# A nanobody on the sheet of a NimA-like flavoprotein

The surface this nanobody covers is made mostly of β-strands, where nonpolar side chains lie among charged ones, with a helical stretch nearby. It belongs to the nitroimidazole reductase NimA-like FMN-containing flavoprotein of Corynebacterium renale. Every structure and outcome here is a computed prediction, untested by experiment.

Target: MSEVHAILGNMTTSPITELTRAESLDKLRTLNIGRLVVHRSEDIDIFPINYAVDEESDIYIHTTAGDKLFSLTLNPDVLFEVDDFSTTNAWSVIVRGQAAVVEKQADIAHAESLEMRTWIPTPKDTFVRIQPAEVSGRAFTLQK

Starting nanobody: EVQLVESGGGLVQAGGSLRLSCVASGIISPFNVLAWYRQPPGNERDWVATILGDMTLYADSVKGRFTVSRDNAKNTLYLQMNSLEPEDTATYYCWDHDNKIWGQGTLVTVSS

Folding the sequences together gives this model.
């Protein structure tokens, strides 16, 4: 059995602890890269993206001005997933939410203040805000 | 390498139901993005539904009629299709986005 299958098998047999919404959102604040799942009328796309979580628990991501995949004219329902694995412990948080392009200047400035570590701002950058509707978090112990 | 095999297709009258299965030859991570697509005759393949962990998304054309689910113990992805319409006629494929693996497809024909 491959190393990946052995690890996944351990995850499926280990005790799983469900995280509260607050605990799940706190896990998101500890990392800055996740996976965004979007869909257009006949297709889905999955992107690794840099993100930040603000004090109101909204999720902000940066995209370039020409990136049409973050346009709300397609489908604002998104899935967002972040996980972290160590040799003994793991957690995963999945968010279903509504994504919207950030348009107001004050909100753009807010988003820029959150992204300092992961991105150097330019004047033409576009931000997308994800408002979480459903949040599911799980933590578990990995055993050899 | 993991392989995906769909089954459960067939001929059904409009208004009927079918349950499709997609059996994986090995363990698939709950973090993999799994999806159902369909290809109507003479047309391009269209997205139907996605499952990631315990979260699901559906194309507007199937919302409320189709349900995607998975059984990790059986390494199986399901698509429950209710209130079928002739427009649902297609070959249905399961897709593992993370491993880039398609199944071979199962044909669903909905008669009026």
């Amino acid at each position: 059995m491959s190393e990946v299958h052995a690890i996944l098998g351990n995850m499926t047999t280990s005790p799983i602890t469900e995280l509260t919404r607050a605990e799940s959102l706190d896990k998101l604040r500890t990392l800055n890269i996740g996976r965004l799942v979007v869909h257009r009328s006949e297709d889905i796309d999955i992107f690794p993206i840099n993100y930040a979580v603000d004090e109101e628990s909204d999720i902000y991501i940066h995209t370039t001005a020409g990136d049409k995949l973050f346009s709300l004219t397609l489908n604002p329902d998104v899935l967002f997933e972040v996980d972290d694995f160590s040799t003994t412990n793991a957690w995963s948080v999945i968010v279903r939410g509504q994504a919207a392009v950030v348009e107001k200047q004050a909100d753009i400035a807010h988003a820029e203040s959150l992204e300092m570590r992961t991105w150097i701002p330019t004047p033409k950058d576009t931000f997308v805000r994800i408002q979480p509707a459903e949040v599911s978090g799980r933590a578990f112990t990995l055993q050899k | 390498e993991v392989q995906l095999v769909e089954s459960g297709g067939g001929l059904v009258q409009a208004g009927g139901s079918l349950r499709l299965s997609c059996v994986a030859s090995g363990i698939i991570s709950p973090f993999n993005v799994l999806a159902w697509y369909r290809q109507p005759p003479g047309n391009e393949r269209d997205w139907v539904a996605t499952i990631l962990g315990d979260m699901t998304l559906y194309a507007d054309s199937v919302k409320g009629r189709f349900t995607v689910s998975r059984d990790n113990a059986k390494n199986t992805l399901y698509l429950q299709m209710n209130s079928l319409e002739p427009e649902d006629t297609a070959t249905y494929y399961c897709w593992d986005h993370d491993n880039k693996i398609w199944g071979q497809g199962t044909l669903v024909t909905v008669s009026s």

Numbering runs sequentially along each chain, without an antibody scheme. Mutations are always in the binder, and each mutant is made from and compared with the template, the best design so far.

## The three loops on the sheet

In CDR1, I27 has no steady partner and V33 rests on target I46. Does I27→W/V33→T gain or lose predicted affinity?

Result: It loses a great deal, and no reliable pose emerges. A hydroxyl may suit the nonpolar contact poorly, or tryptophan may be too bulky; we cannot separate the two.

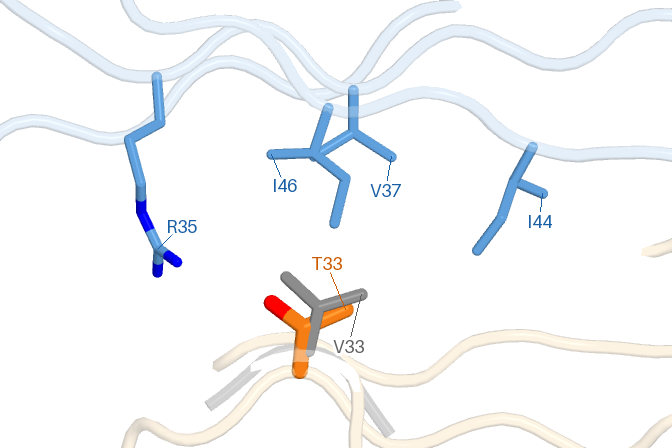
V33→T overlaid on the template's pose near target R35, V37, I44 and I46, with the old side chain gray, the new one orange and the target blue. Here and below, any dashes link polar atoms that lie close in one sampled model; the text counts only contacts that most of the models share.

G53 in CDR2 only grazes target I94. Should we expect looser binding after G53→E?

Result: No, tighter binding is predicted, and this becomes the template. The glutamate hydrogen-bonds to target S92 and lies against I94, which may outweigh the nearby like charge of target E81.

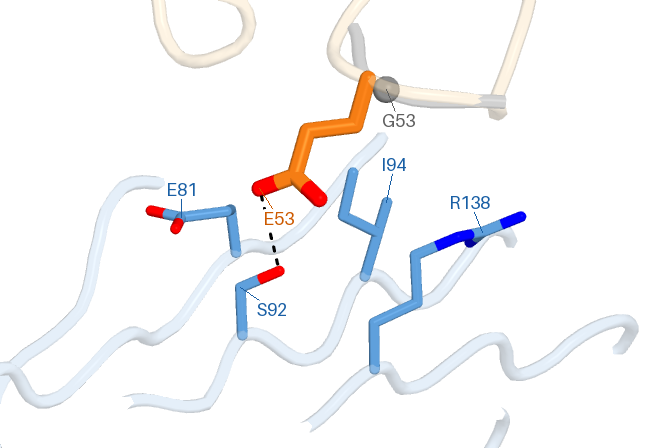
G53→E with target E81, S92, I94 and R138.

F31 touches target V4, F85 and S92, and its backbone hydrogen-bonds to R35. H97 in CDR3 meets target I46. Is F31→V/H97→V predicted to be a worse binder?

Result: No, a better one, and both mutations carry forward. V31 keeps the backbone bond and touches target E81, while V97 spans target I44 and I46. Binder V33 gains target V37, and binder Y37 trades its bond to target D43 for contact with I44. Fuller nonpolar packing may explain the gain, though neither mutation can claim it alone.

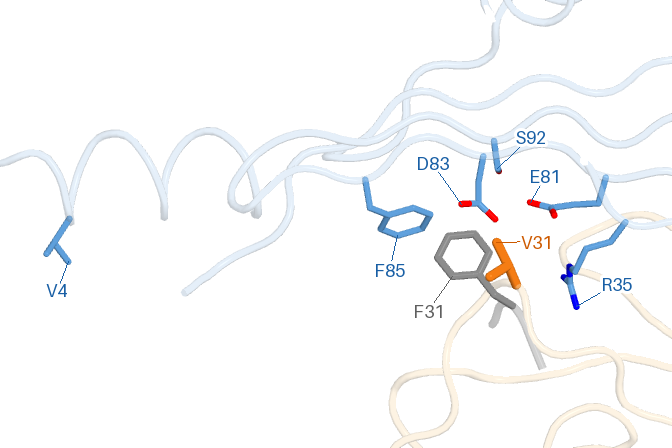
F31→V with target V4, R35, E81, F85 and S92.

## CDR1 and CDR2 over the nonpolar patches

T56 just brushes target R96. How would you expect T56→E to compare with the template?

Result: It probably matches the template, which stays. The glutamate also only brushes R96, forming no salt bridge. Binder D54 loses its bridge to target R138, and binder L57 its contact with target D77, at no evident cost.

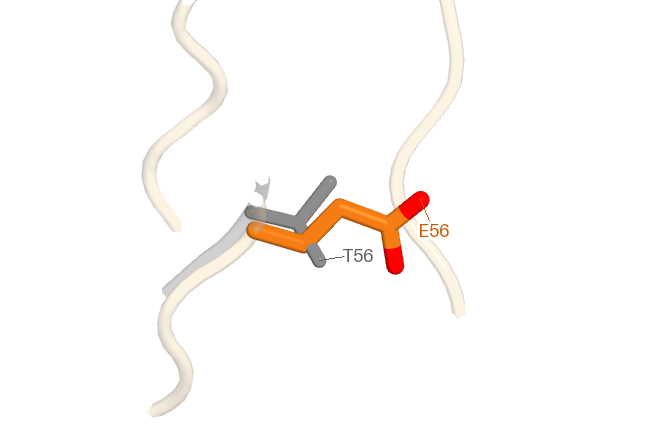
T56→E, with no target residue near enough to draw.

V33 sits against target V37 and I46, while D54 hydrogen-bonds to target S136 and pairs with R138. Does predicted affinity rise or fall with V33→I/D54→A?

Result: It falls steeply, leaving no trustworthy pose. Isoleucine may crowd a snug site, and alanine cannot make the aspartate's polar bonds. Either could be responsible.

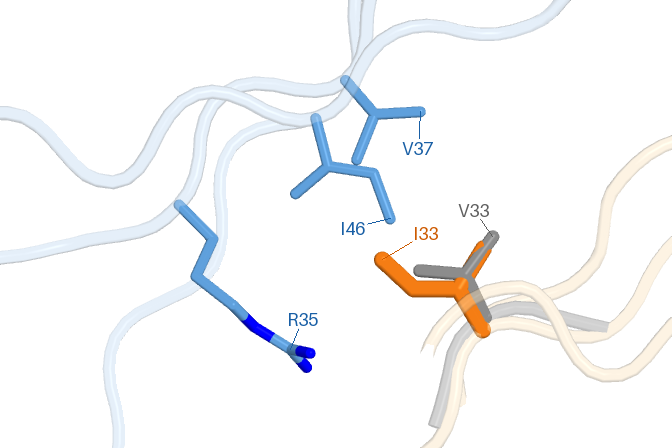
V33→I with target R35, V37 and I46.

Near V33 and its two partners, binder A35 scarcely reaches target I44. Will the target be held less tightly after V33→W/A35→L?

Result: Yes, far less tightly in the prediction, with no dependable placement. Two enlarged side chains may hold the nanobody off the sheet.

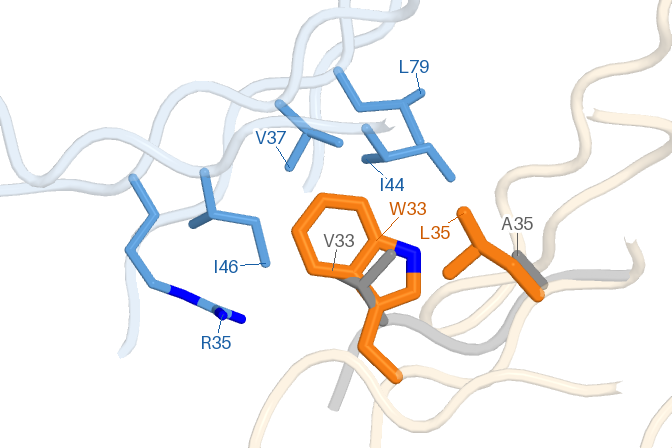
V33→W/A35→L overlaid on the template's pose near target V37, I44 and I46.

V31 meets target R35 and E81, and M55 stretches across target L79, I94, R96 and E134 through S136. Is V31→F/M55→A worse at binding?

Result: No, it is predicted to be equivalent, and the template stays. Alanine retains only target I94. F31 keeps its backbone bond and reaches target L8, M11, F85 and S92, and binder P30 also meets M11. Gains in CDR1 may offset losses in CDR2.

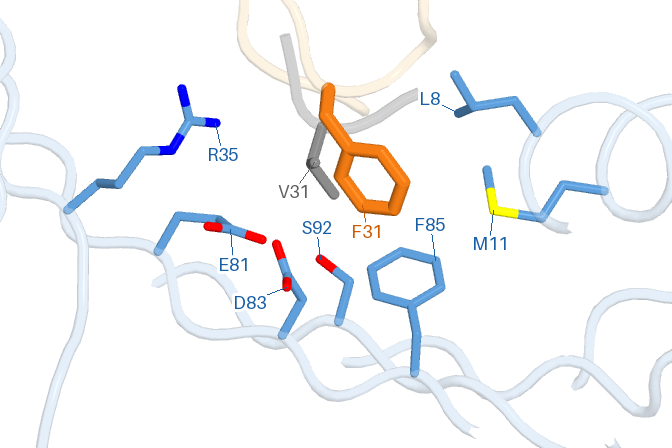
V31→F with target L8, M11, R35, F85 and S92.

Take that same broad M55 contact together with V33, on target V37 and I46. How does V33→I/M55→A measure up?

Result: It probably falls far short of the template, and its pose is uncertain. M55→A is tolerated alongside V31→F, whereas both mutants carrying V33→I fare badly. That casts suspicion on the isoleucine without isolating it.

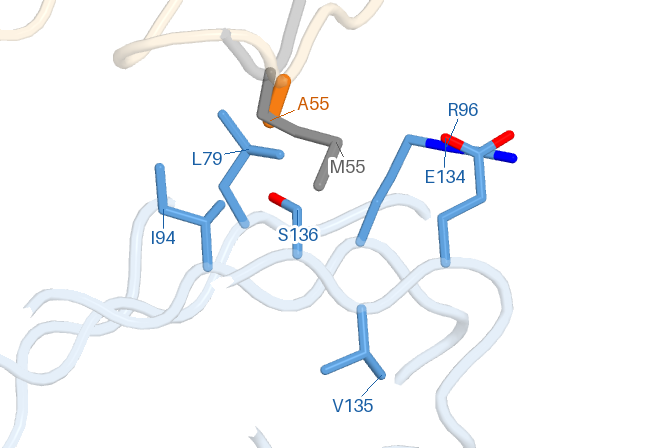
M55→A with target L79, I94, R96 and E134 through S136.

D54 bonds to target S136 and R138, and L57 lies on target D77, L79 and R96. Can you tell whether D54→E/L57→E gains or loses affinity?

Result: It is predicted to lose heavily, with no convincing pose. The longer acid at 54 may miss its partners, and an acid at 57 may be repelled by target D77.

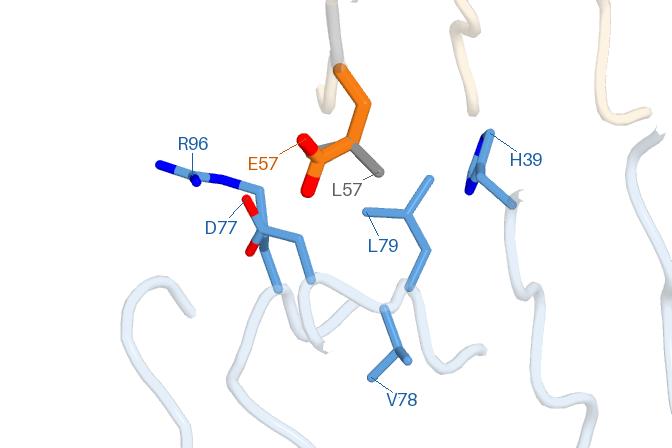
L57→E overlaid on the template's pose near target H39, D77, L79 and R96.

L52 covers target L79, E81 and I94, close to where binder D54 makes those polar bonds. Does modelled binding loosen after L52→N/D54→E?

Result: Yes, greatly, and the complex cannot be placed reliably. Burying an amide against nonpolar side chains is plausibly costly, but D54→E, shared with the previous mutant, could account for both losses.

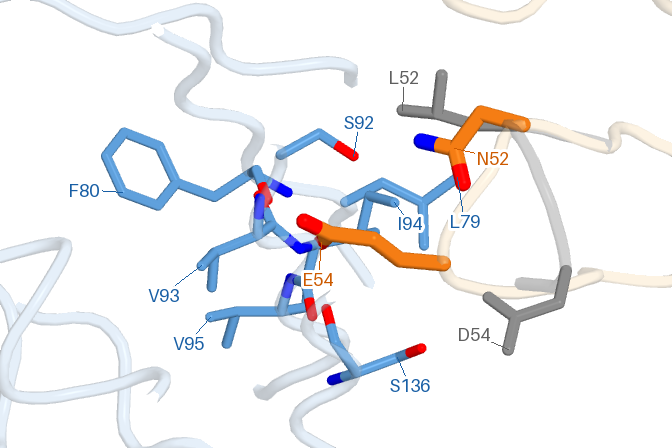
L52→N/D54→E overlaid on the template's pose near target L79, S92, I94 and S136.

## The helix, the strands and target R35

I27 has no lasting contact in the template. Is I27→L predicted to bind worse?

Result: No, about equally, so it is not kept. The leucine's backbone hydrogen-bonds to target H5, and binder Y37 bonds to the backbone of target D43, while binder D54 loses its salt bridge. These changes may cancel, or may simply matter little.

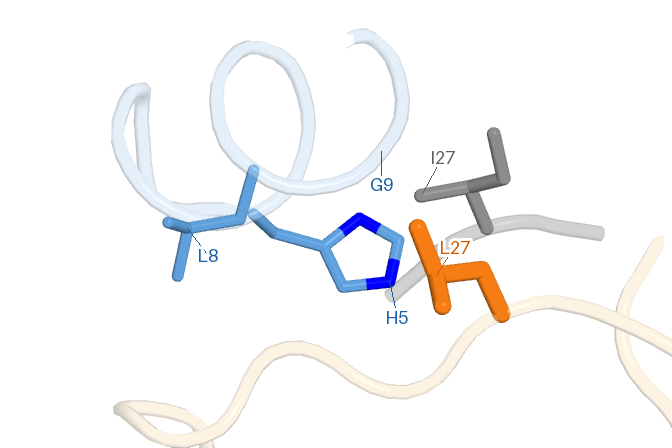
I27→L with target H5, L8 and G9.

M55 lies among target L79, I94, R96 and the strand from E134 to S136. What do you expect from M55→F?

Result: It probably underperforms the template by a wide margin. The ring keeps those partners except V135, but binder D54 loses its hydrogen bond to target S136, and binder L57 leaves target D77. A rigid ring may displace neighbours that flexible methionine accommodates.

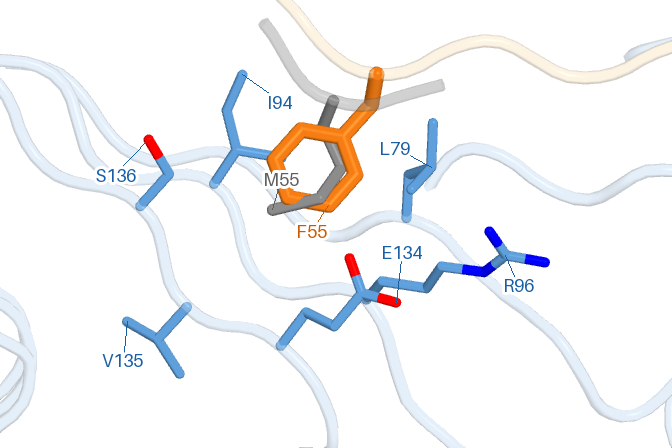
M55→F with target L79, I94, R96 and E134 through S136.

V31 touches target E81 and bonds to R35 through its backbone. Does V31→N gain or lose computed affinity?

Result: It loses sharply, and no credible pose remains. Asparagine has the same backbone to offer, so the side chain is the likely cause. Valine and phenylalanine both serve here, suggesting a preference for nonpolar character.

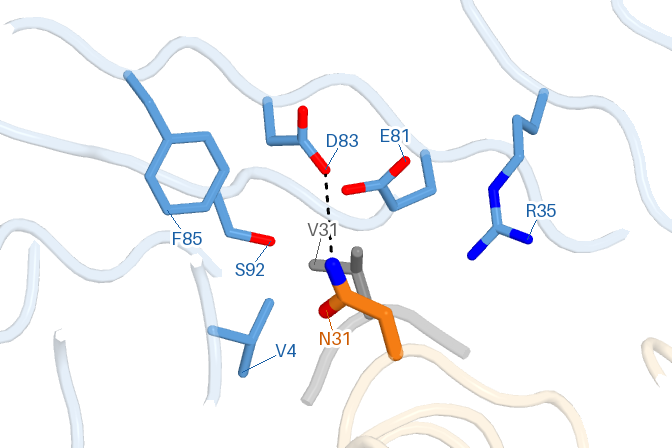
V31→N with target R35, E81, D83 and F85.

D98 in CDR3 forms a salt bridge with target R35. Will binding be less tight after D98→L?

Result: Yes, it is predicted to be weaker. Leucine finds target I46 but cannot pair with the arginine, and binder D54 loses its bridge too. The new nonpolar contact apparently does not repay the lost charge pairing.

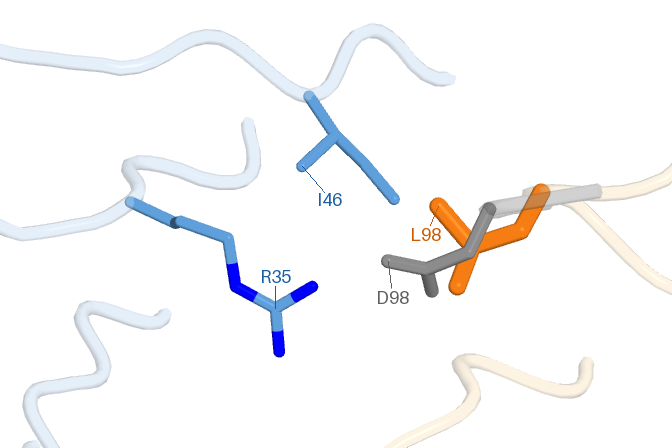
D98→L with target R35 and I46.

L57 rests against target D77, L79 and R96. Is L57→Y a poorer binder than the template?

Result: Yes, far poorer by prediction, with no well-defined pose. The site may lack room for a long, rigid ring with a polar tip.

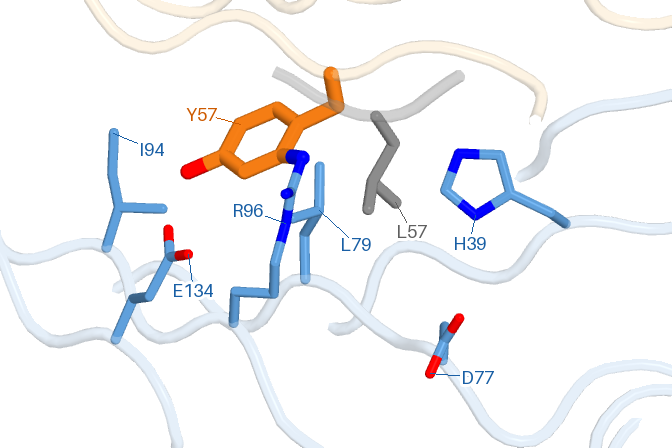
L57→Y with target H39, D77, L79 and R96.

## Around target I44 and I94

A35 makes only glancing contact with target I44, while M55 covers the patch around target I94. How would you rate A35→F/M55→Y?

Result: It probably does much worse than the template. F35 reaches target I44 and I46, but binder V33 and Y37 lose target V37 and I44 respectively. Y55 misses target V135 and S136. New contacts form elsewhere, suggesting a shifted fit, and the earlier ring at 55 makes tyrosine a plausible culprit.

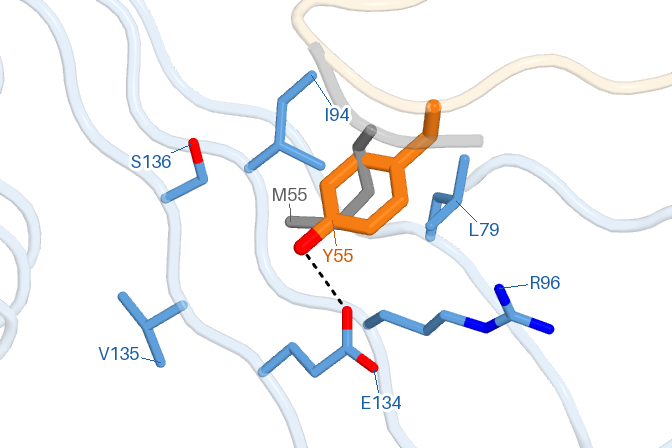
M55→Y with target L79, I94, R96 and E134 through S136.

V97 touches target I44 and I46. Is predicted affinity gained or lost with V97→Y?

Result: Neither, and valine stays. Tyrosine keeps only I46. Binder V33 and Y37 give up some packing, while binder Y37 and W47 gain hydrogen bonds to target D43 and E42 respectively, in what looks like an even exchange.

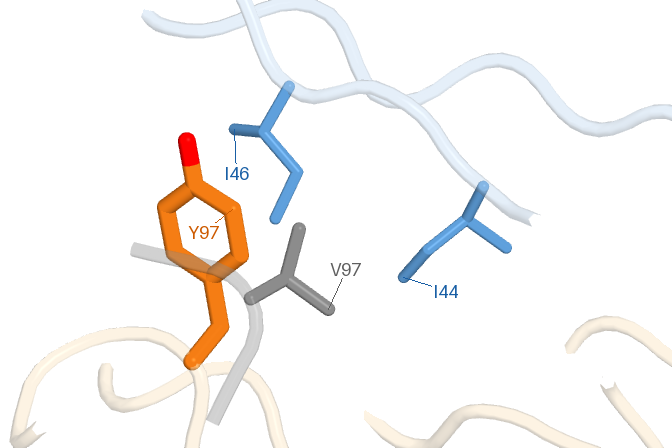
V97→Y with target I44 and I46.

E53 hydrogen-bonds to target S92 and leans on I94. Will the target be bound less tightly after E53→G?

Result: No, more tightly in the prediction, making this the template. Glycine hardly reaches I94, but binder P30 gains target M11, and binder E44 no longer sits near the like charge of target E42. Glutamate was favored before positions 31 and 97 changed, so its value may depend on context. The contacts do not clearly explain the reversal.

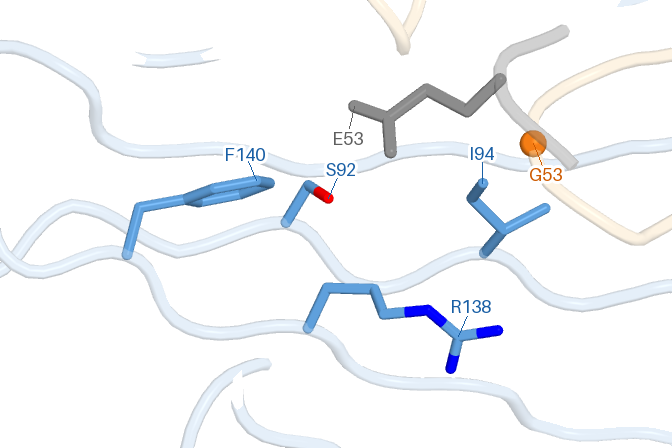
E53→G with target S92, I94, R138 and F140.

## The whole interface

That mutant is the best design overall. It differs from the start only by F31→V/H97→V, yet is predicted to bind far better, with a confidently modelled interface.

Final nanobody: EVQLVESGGGLVQAGGSLRLSCVASGIISPVNVLAWYRQPPGNERDWVATILGDMTLYADSVKGRFTVSRDNAKNTLYLQMNSLEPEDTATYYCWDVDNKIWGQGTLVTVSS

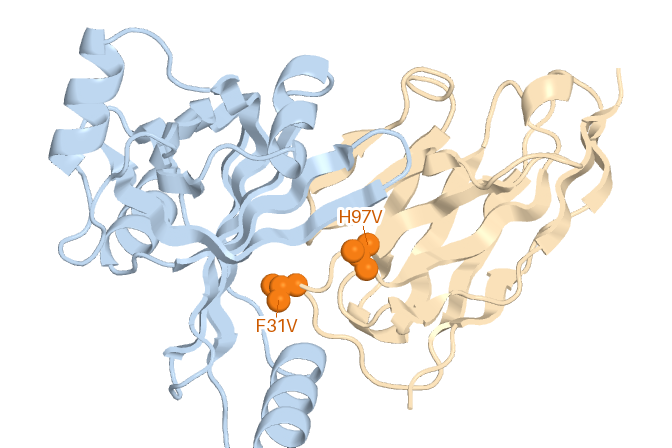
The final complex, with the target pale blue, the binder pale orange and the side chains changed by F31→V/H97→V as orange spheres.

What does this target want? The predictions favor modest nonpolar side chains over two patches. Binder V33 and V97 cover target V37, I44 and I46, with tyrosine also tolerated at 97. Binder L52, M55 and L57 cover the region around target L79 and I94. At binder position 31, they favor a nonpolar residue whose backbone bonds to target R35.

Among polar contacts, they favor binder D98 paired with target R35. Binder D54 seems worth keeping beside target S136, although it is never mutated alone and its salt bridge can lapse without evident cost. Glycine suffices at 53 in the final setting, and leucine at 27 or glutamate at 56 changes little.

The predictions argue against asparagine at 31, leucine at 98 and aromatic rings at 55 or 57. Less directly, from paired mutations, they discourage replacing V33, enlarging A35 and making 52 or 57 polar.